Designing a nanobody against a MIP18 family-like domain-containing protein

The target is a MIP18 family-like domain-containing protein.

Target sequence: MVSETAVYEVLKGCYDPEIPINVVDLGLVYGVAVDGDAVIIDLTLTSVGCPLAGEVVAQVREAAKSLEGVSEATVNLVWSPPWMPNMASEEGKQMLSMMGVPI

Starting nanobody: QVQLVESGGGVVQPGRSLRLSCAASGFTFRYSNMGWYRQAPGKQRELVASIIGINDSTNYADSVKGRFTISRDNSKNTMYLQMNSLKPEDTAVYYCAKGPFLFREGGFGYWGQGTQVTVSS

Here is the predicted structure of the unmutated complex.
């Protein structure tokens, strides 16, 4: 049975197309649930209307499906609340700060 | 296996303080949405305070803002609710809760057994 922790670890290999920080450290993952062999992920992006949204969604879905024991992965693209930089992890905030993004 | 165990409830006089603890295991605090709910006799369970694991963003019910503070200590896997200036209307069973989704209503799937807080003179 796959764990939430394992899912978060593989998602660290998935990156925002505008900000070169992984989706987990950016705080774009609004939750992960495991239901048997199915994984459900709530994901947001740094801006509404991003033309690469579908590519990020596919990247995240395939990363989750790569885990042993996962047969289905569903990624829900959500916009509420809007993402804010203070949602980033401590590592993500450090990276954002180095890029000049106010926290 | 997720486990949540509340402690720190009791009987106190109005104006006094209590600190509730929720000892947690079986998951990573950083990736969890956690919160405190309460249920008074004859009332529905209501959200008191929540904290988002990834950024420590907090939210409070209007009835407790300025008096209650939610916090956590990741090294001890424990969430806290500091309750100051307690009023009789704060009398309730207090539950800690955890959900896999940070921002979904009804996303809290795990609940503790509750701890009683009674505020009376």
């Amino acid at each position: 049975m796959v764990s939430e922790t394992a899912v978060y670890e593989v998602l660290k290999g998935c990156y925002d197309p505008e900000i070169p920080i992984n989706v987990v450290d950016l705080g774009l993952v609004y939750g992960v649930a495991v239901d048997g062999d199915a994984v459900i992920i709530d994901l947001t992006l740094t801006s509404v209307g991003c033309p690469l949204a579908g590519e990020v969604v596919a990247q995240v879905r395939e990363a989750a499906k790569s885990l042993e024991g996962v047969s289905e992965a569903t990624v829900n693209l959500v916009w509420s609340p809007p993402w804010m930089p203070n949602m980033a992890s401590e590592e993500g905030k450090q990276m954002l700060s180095m890029m000049g993004v106010p926290i | 296996q997720v486990q949540l165990v509340e402690s720190g409830g009791g009987v106190v006089q109005p104006g006094r303080s209590l600190r509730l603890s929720c000892a947690a295991s079986g998951f990573t605090f950083r990736y969890s949405n956690m919160g405190w709910y309460r249920q008074a006799p004859g009332k529905q369970r209501e959200l008191v305070a929540s904290i988002i694991g990834i950024n420590d963003s907090t939210n409070y019910a209007d009835s407790v803002k300025g008096r209650f503070t939610i916090s956590r200590d990741n090294s001890k896997n424990t969430m806290y609710l500091q309750m100051n200036s307690l009023k009789p209307e704060d009398t309730a069973v207090y539950y800690c809760a955890k959900g896999p989704f940070l921002f979904r209503e009804g996303g809290f799937g795990y609940w503790g057994q509750g701890t009683q807080v009674t505020v009376s003179s």

All structures and binding effects here, however believable, are computed and have not been measured.

Problem: What happens when the binder takes Tyr31 to Leu in CDR1 and Arg104 to His in CDR3?

Solution: This design comes out far behind the start in the prediction, with no reliable placement on the target. Tyr31 originally rests against target Tyr8 and Val24, and Arg104 forms a salt bridge with target Asp42. Leucine lacks the ring, and histidine is shorter than arginine and mostly neutral, so either could be responsible.

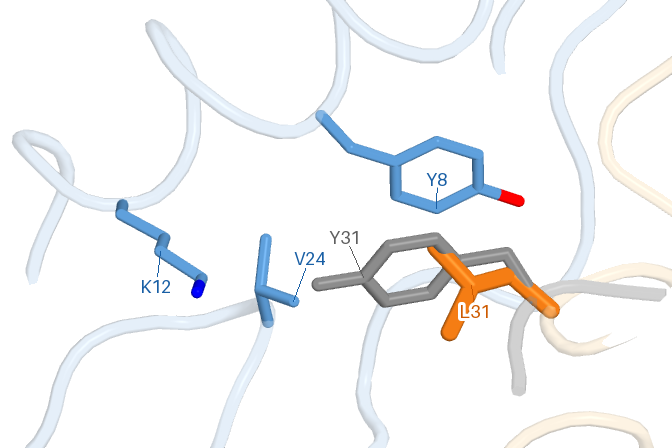
Tyr31 to Leu near target Tyr8, Lys12 and Val24, with the old side chain gray, the new orange and the target blue. Each close-up shows one of several predicted models, with close polar atoms joined by dashes; some don't hold up in repeat predictions, and the text doesn't count them.

Problem: How does the starting design respond to Ser57 to Ile in CDR2 and Leu102 to Pro in CDR3?

Solution: It moves ahead, becoming the best design so far. Serine has no stable partner, whereas the hydrophobic Ile57 lies against target Asn86 and Met87. Pro102, lacking an amide hydrogen, loses leucine's backbone hydrogen bond to target Tyr30 and only grazes that residue.

Elsewhere, binder Tyr31 trades target Val24 for Thr5 and a hydrogen bond to Glu9. Binder Ile54 reaches target Ser89, while binder Pro100 loses its backbone bond to target Val32. The gains apparently outweigh the losses, and both mutations carry forward.

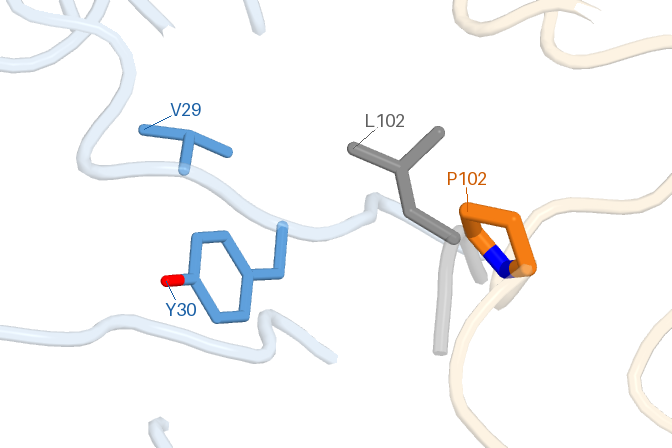
Leu102 to Pro beside target Val29 and Tyr30.

Problem: What follows from adding Tyr31 to Phe and, in CDR2, Asn55 to Ile?

Solution: The design falls far behind and has no dependable pose. Tyr31 hydrogen-bonds to target Glu9 and Lys12, and Asn55 to the backbone of target Met87. Neither new side chain can make such bonds, which may explain the drop.

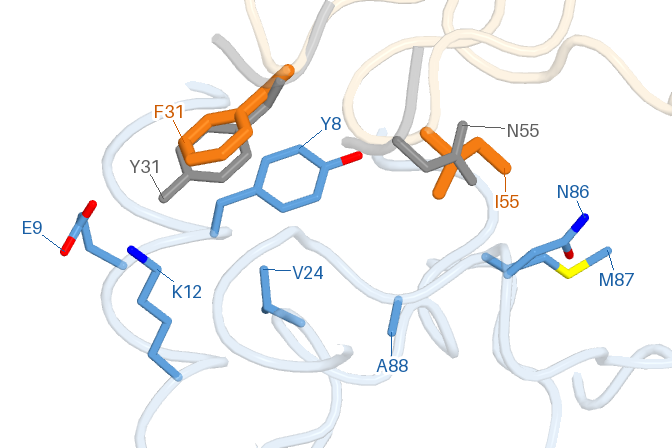
Tyr31 to Phe and Asn55 to Ile, with target Glu9, Lys12 and Met87.

Problem: How about Asn55 to Leu with Thr28 to Gln in CDR1?

Solution: The prediction puts this far behind, without a trustworthy pose. Thr28 only brushes target Thr5, so the likelier cost is Asn55's hydrogen bond, which leucine cannot make despite its similar size.

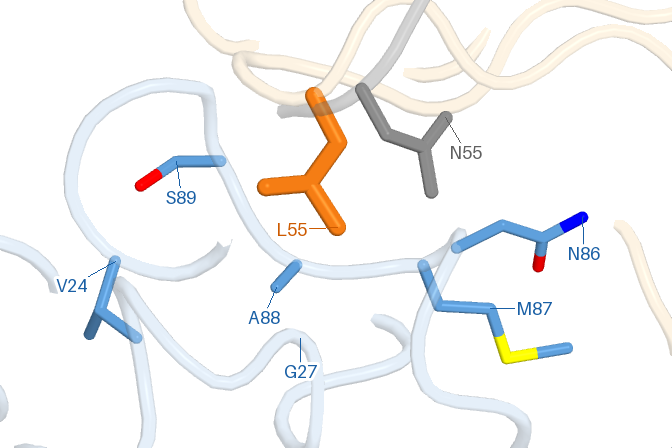
Asn55 to Leu among target Val24, Met87 and Ser89.

Problem: Where do Ile54 to Pro in CDR2 and Phe103 to Tyr in CDR3 leave the binder?

Solution: It comes out ahead, and both mutations join the best design so far. Position 54 moves from target Ser89 to Tyr8, whose aromatic ring is a good partner for proline. Tyr103 keeps phenylalanine's contacts with target Tyr30 and Pro81.

Binder Asn55 gains a hydrogen bond to the backbone of target Val24 and nestles against target Ala88 and Ser89 instead of Met87, while binder Ile57 leaves target Asn86. Proline may reshape CDR2 favorably, but neither mutation is tested alone.

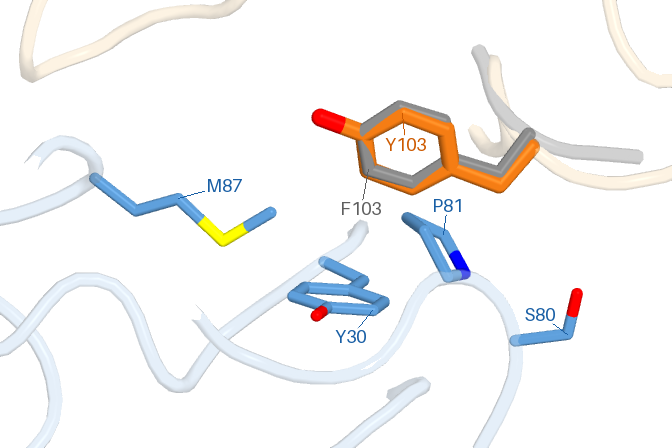
Phe103 to Tyr beside target Tyr30 and Pro81.

Problem: What do Ile52 to Val in CDR2 and Glu105 to Pro in CDR3 do?

Solution: The design finishes about level and is not kept. Neither position holds a lasting contact with the target before or after, which fits the unchanged result.

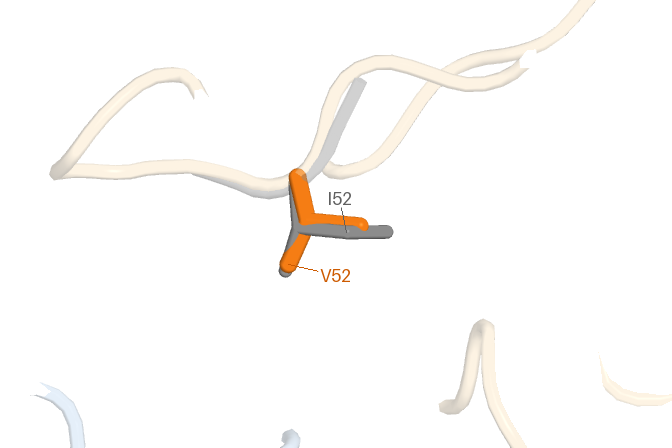
Ile52 to Val, with no target residue near enough to draw.

Problem: How does the binder fare with Tyr103 to Lys and Arg104 to Ile?

Solution: It lands far behind and cannot be placed with confidence. Lysine puts a flexible, charged chain where a ring meets target Tyr30 and Pro81, and isoleucine cannot form a salt bridge with target Asp42. Either could hurt.

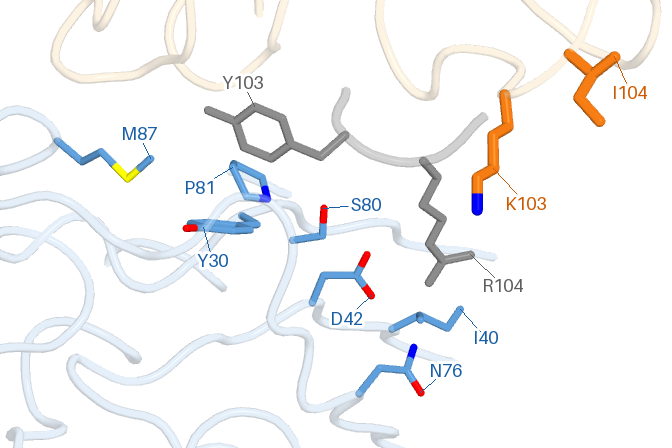
Tyr103 to Lys and Arg104 to Ile laid onto the earlier pose, near target Tyr30, Asp42 and Pro81.

Problem: What is the effect of Pro100 to Ala and Phe101 to Asn, both in CDR3?

Solution: The pair comes out far behind. Ala100 still touches target Ala33, but Asn101 gives up phenylalanine's broad contact with target Gly31, Val32, Ala33, Ile40 and Asp42. It instead touches target Tyr30 and hydrogen-bonds to Asp42, while binder Asn33 bonds to the backbone of target Tyr30. These polar links seem a poor substitute for a ring covering the strands.

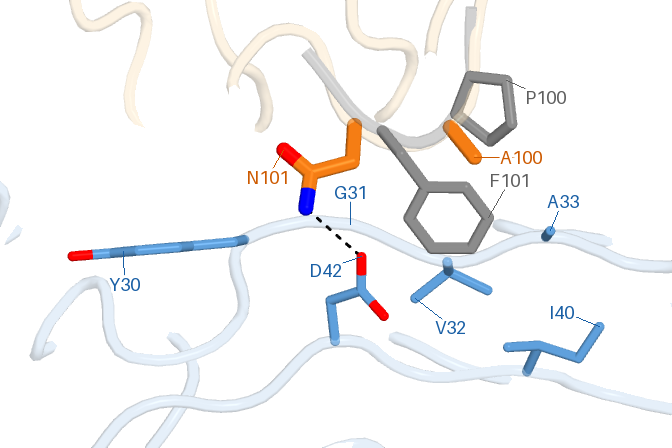
Pro100 to Ala and Phe101 to Asn against target Tyr30, Ala33, Ile40 and Asp42.

Problem: And Pro100 to Trp with Tyr103 to Met?

Solution: This design trails by a wide margin, its pose uncertain. Tryptophan may be too bulky for proline's place against target Ala33, and methionine lacks the flat ring that meets target Tyr30 and Pro81.

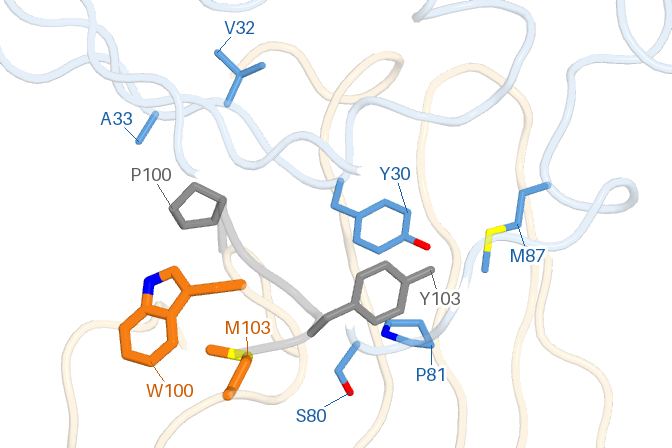
Pro100 to Trp and Tyr103 to Met laid onto the earlier pose, near target Tyr30, Ala33 and Pro81.

Problem: What comes of Tyr103 to Phe and Arg104 to Tyr?

Solution: The design drops far behind. Phe103 retains the contacts with target Tyr30 and Pro81, as in earlier designs, while Tyr104 offers target Asp42 a neutral hydrogen bond in place of a salt bridge. The lost charge pairing is the likelier cause.

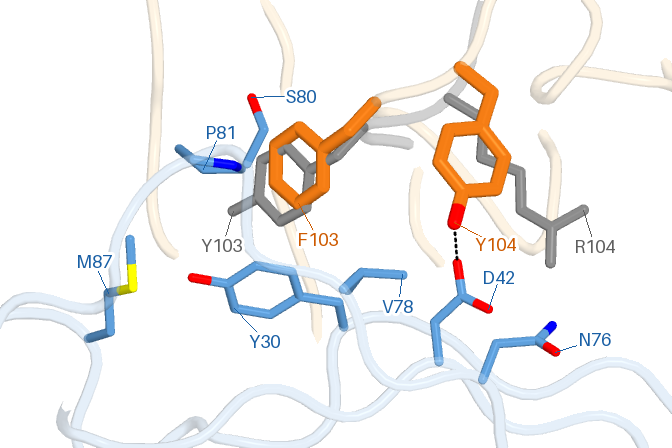
Tyr103 to Phe and Arg104 to Tyr, with target Tyr30, Asp42 and Pro81.

Problem: How does Thr28 to Val with Tyr103 to Met compare?

Solution: It is far behind in the prediction, and no convincing pose emerges. Thr28 hardly meets target Thr5, so suspicion falls mainly on the missing ring at binder position 103.

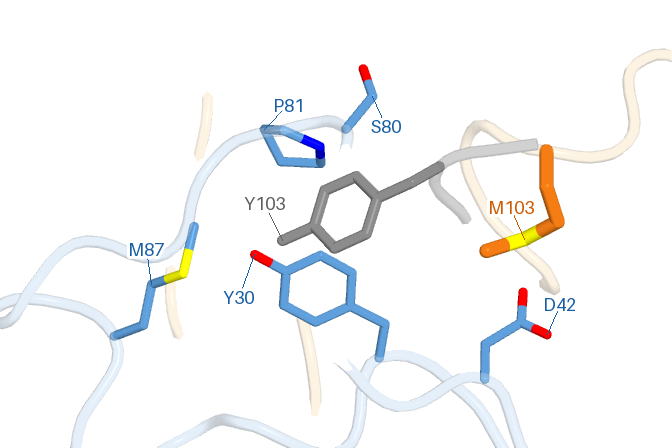
Tyr103 to Met laid onto the earlier pose, beside target Tyr30 and Pro81.

Problem: What if the mutations are Tyr31 to Leu and Pro54 to Arg?

Solution: The binder ends far behind, with no reliable placement. Both original residues lean on target Tyr8. Leucine cannot keep the hydrogen bond to target Glu9, and arginine may fit poorly in proline's compact site.

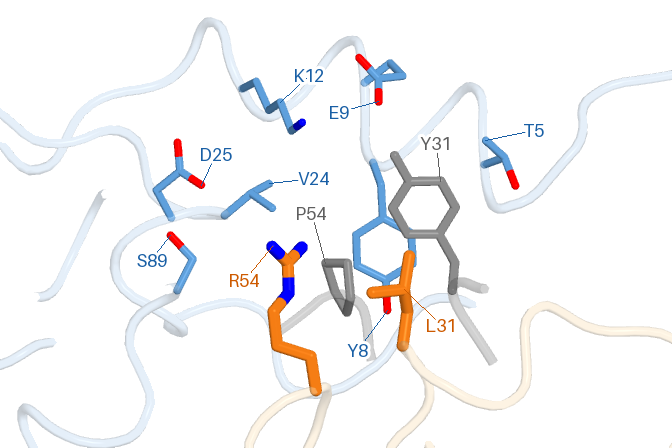
Tyr31 to Leu and Pro54 to Arg near target Thr5, Tyr8 and Glu9.

Problem: Where does a design with Thr28 to Asn and Pro54 to Phe stand?

Solution: It stands far behind, its pose unresolved. With Thr28 only at the fringe of the interface, the result suggests that proline's small size or rigid backbone matters beside target Tyr8, beyond simple hydrophobicity.

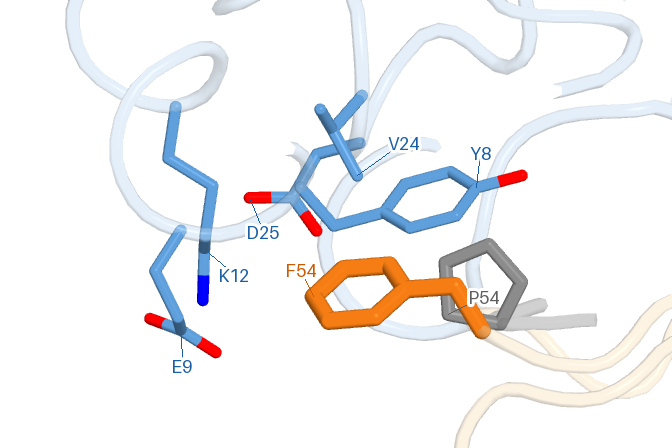
Pro54 to Phe near target Tyr8, Lys12 and Val24.

Problem: What happens with Tyr31 to Asn and Tyr103 to Arg?

Solution: This pair falls far behind and yields no credible pose. Both replacements can form hydrogen bonds, but they probably cannot reproduce the aromatic packing against target Tyr8 and Tyr30, respectively.

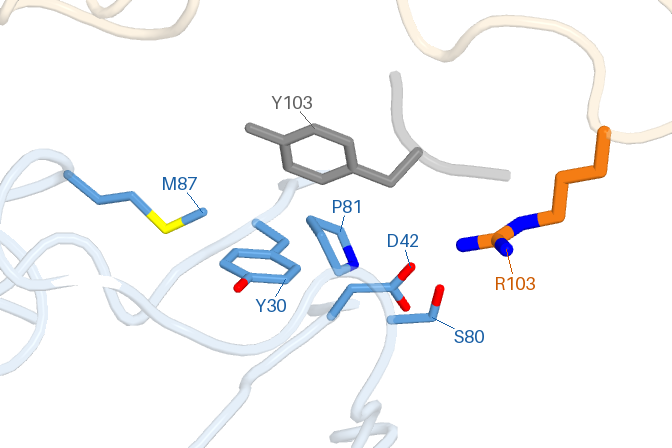
Tyr103 to Arg laid onto the earlier pose, near target Tyr30, Asp42 and Pro81.

Problem: What about Tyr31 to Thr and Tyr103 to Pro?

Solution: The prediction again leaves the design far behind, with its placement in doubt. Threonine keeps a hydroxyl but is probably too short to reach target Glu9, while proline removes an aromatic ring and may distort CDR3.

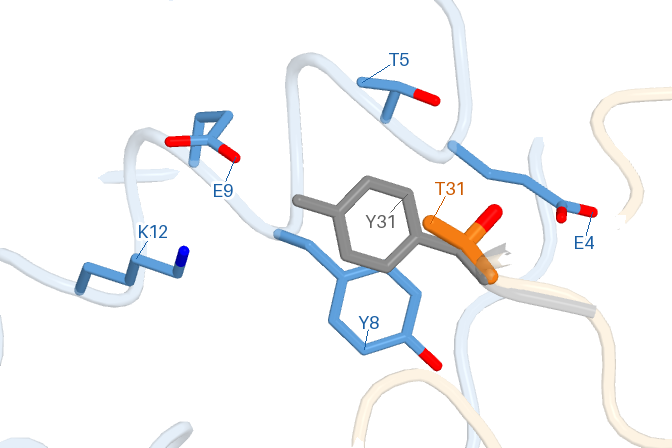
Tyr31 to Thr laid onto the earlier pose, near target Thr5, Tyr8 and Glu9.

Problem: How do Ile52 to Val and Ile57 to Val, both in CDR2, turn out?

Solution: They come out ahead and are kept. Val52 still has no regular target partner, and Val57 touches target Met87 as isoleucine does, so the contacts do not explain the gain. The earlier level result with Val52 hints at position 57, although that design also carries another mutation.

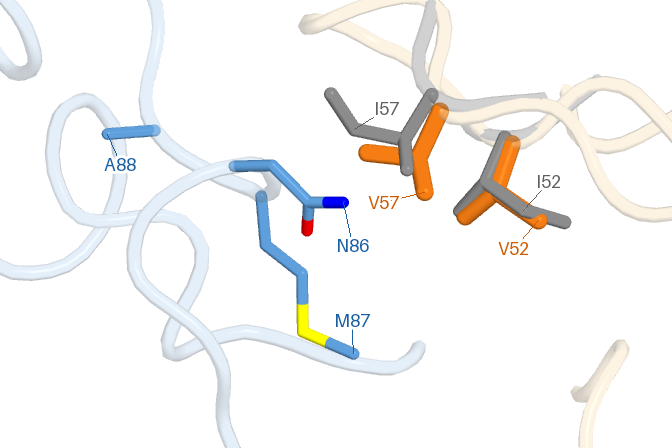
Ile52 to Val and Ile57 to Val, with target Asn86, Met87 and Ala88.

Problem: What do Asn55 to Met and Tyr103 to Val do to the best design so far?

Solution: They put it far behind, with no dependable pose. Methionine cannot replace asparagine's hydrogen bonds to the backbone of target Val24 and Met87, and valine is probably too small to span target Tyr30 and Pro81.

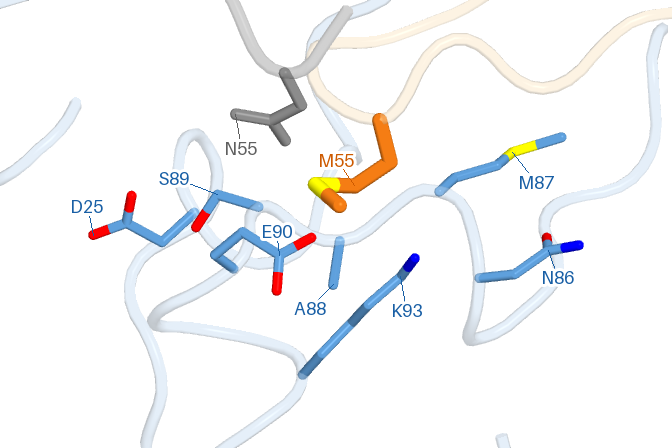
Asn55 to Met near target Met87, Ala88 and Ser89.

The best design overall carries Ile52 to Val, Ile54 to Pro, Ser57 to Val, Leu102 to Pro and Phe103 to Tyr, and comes out far ahead of the start in the prediction.

Final sequence: QVQLVESGGGVVQPGRSLRLSCAASGFTFRYSNMGWYRQAPGKQRELVASIVGPNDVTNYADSVKGRFTISRDNSKNTMYLQMNSLKPEDTAVYYCAKGPFPYREGGFGYWGQGTQVTVSS

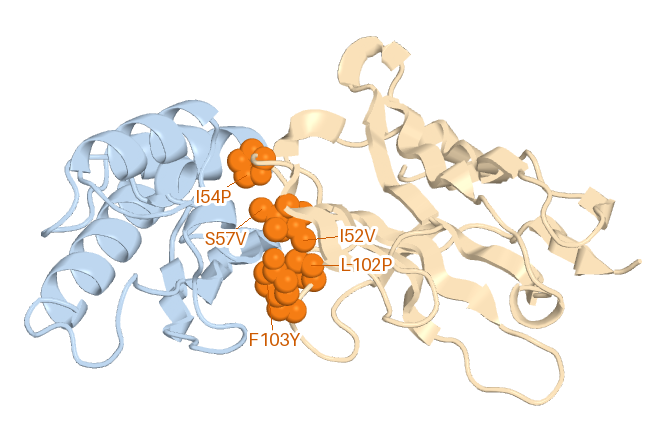
The whole final complex, with the target pale blue, the binder pale orange and side chains that differ from the start as orange spheres.

The predictions favor a CDR3 that covers the target's strands: compact Pro100 on target Ala33, Phe101 across target Gly31 to Ala33, Ile40 and Asp42, an aromatic residue at 103 against target Tyr30 and Pro81, and positively charged Arg104 paired with target Asp42. On the helix bearing target Tyr8 and Glu9, they favor the ring and hydroxyl of binder Tyr31, alongside the small, rigid Pro54. Binder Asn55 supplies an amide for the backbone of target Val24 and Met87, and a modest hydrophobic residue at 57 suits target Met87.

Because mutations come in pairs, these preferences are inferences. They argue against removing the binder's rings at 31, 101 or 103, placing bulky residues at 54 or 100, making 55 hydrophobic, or neutralizing 104.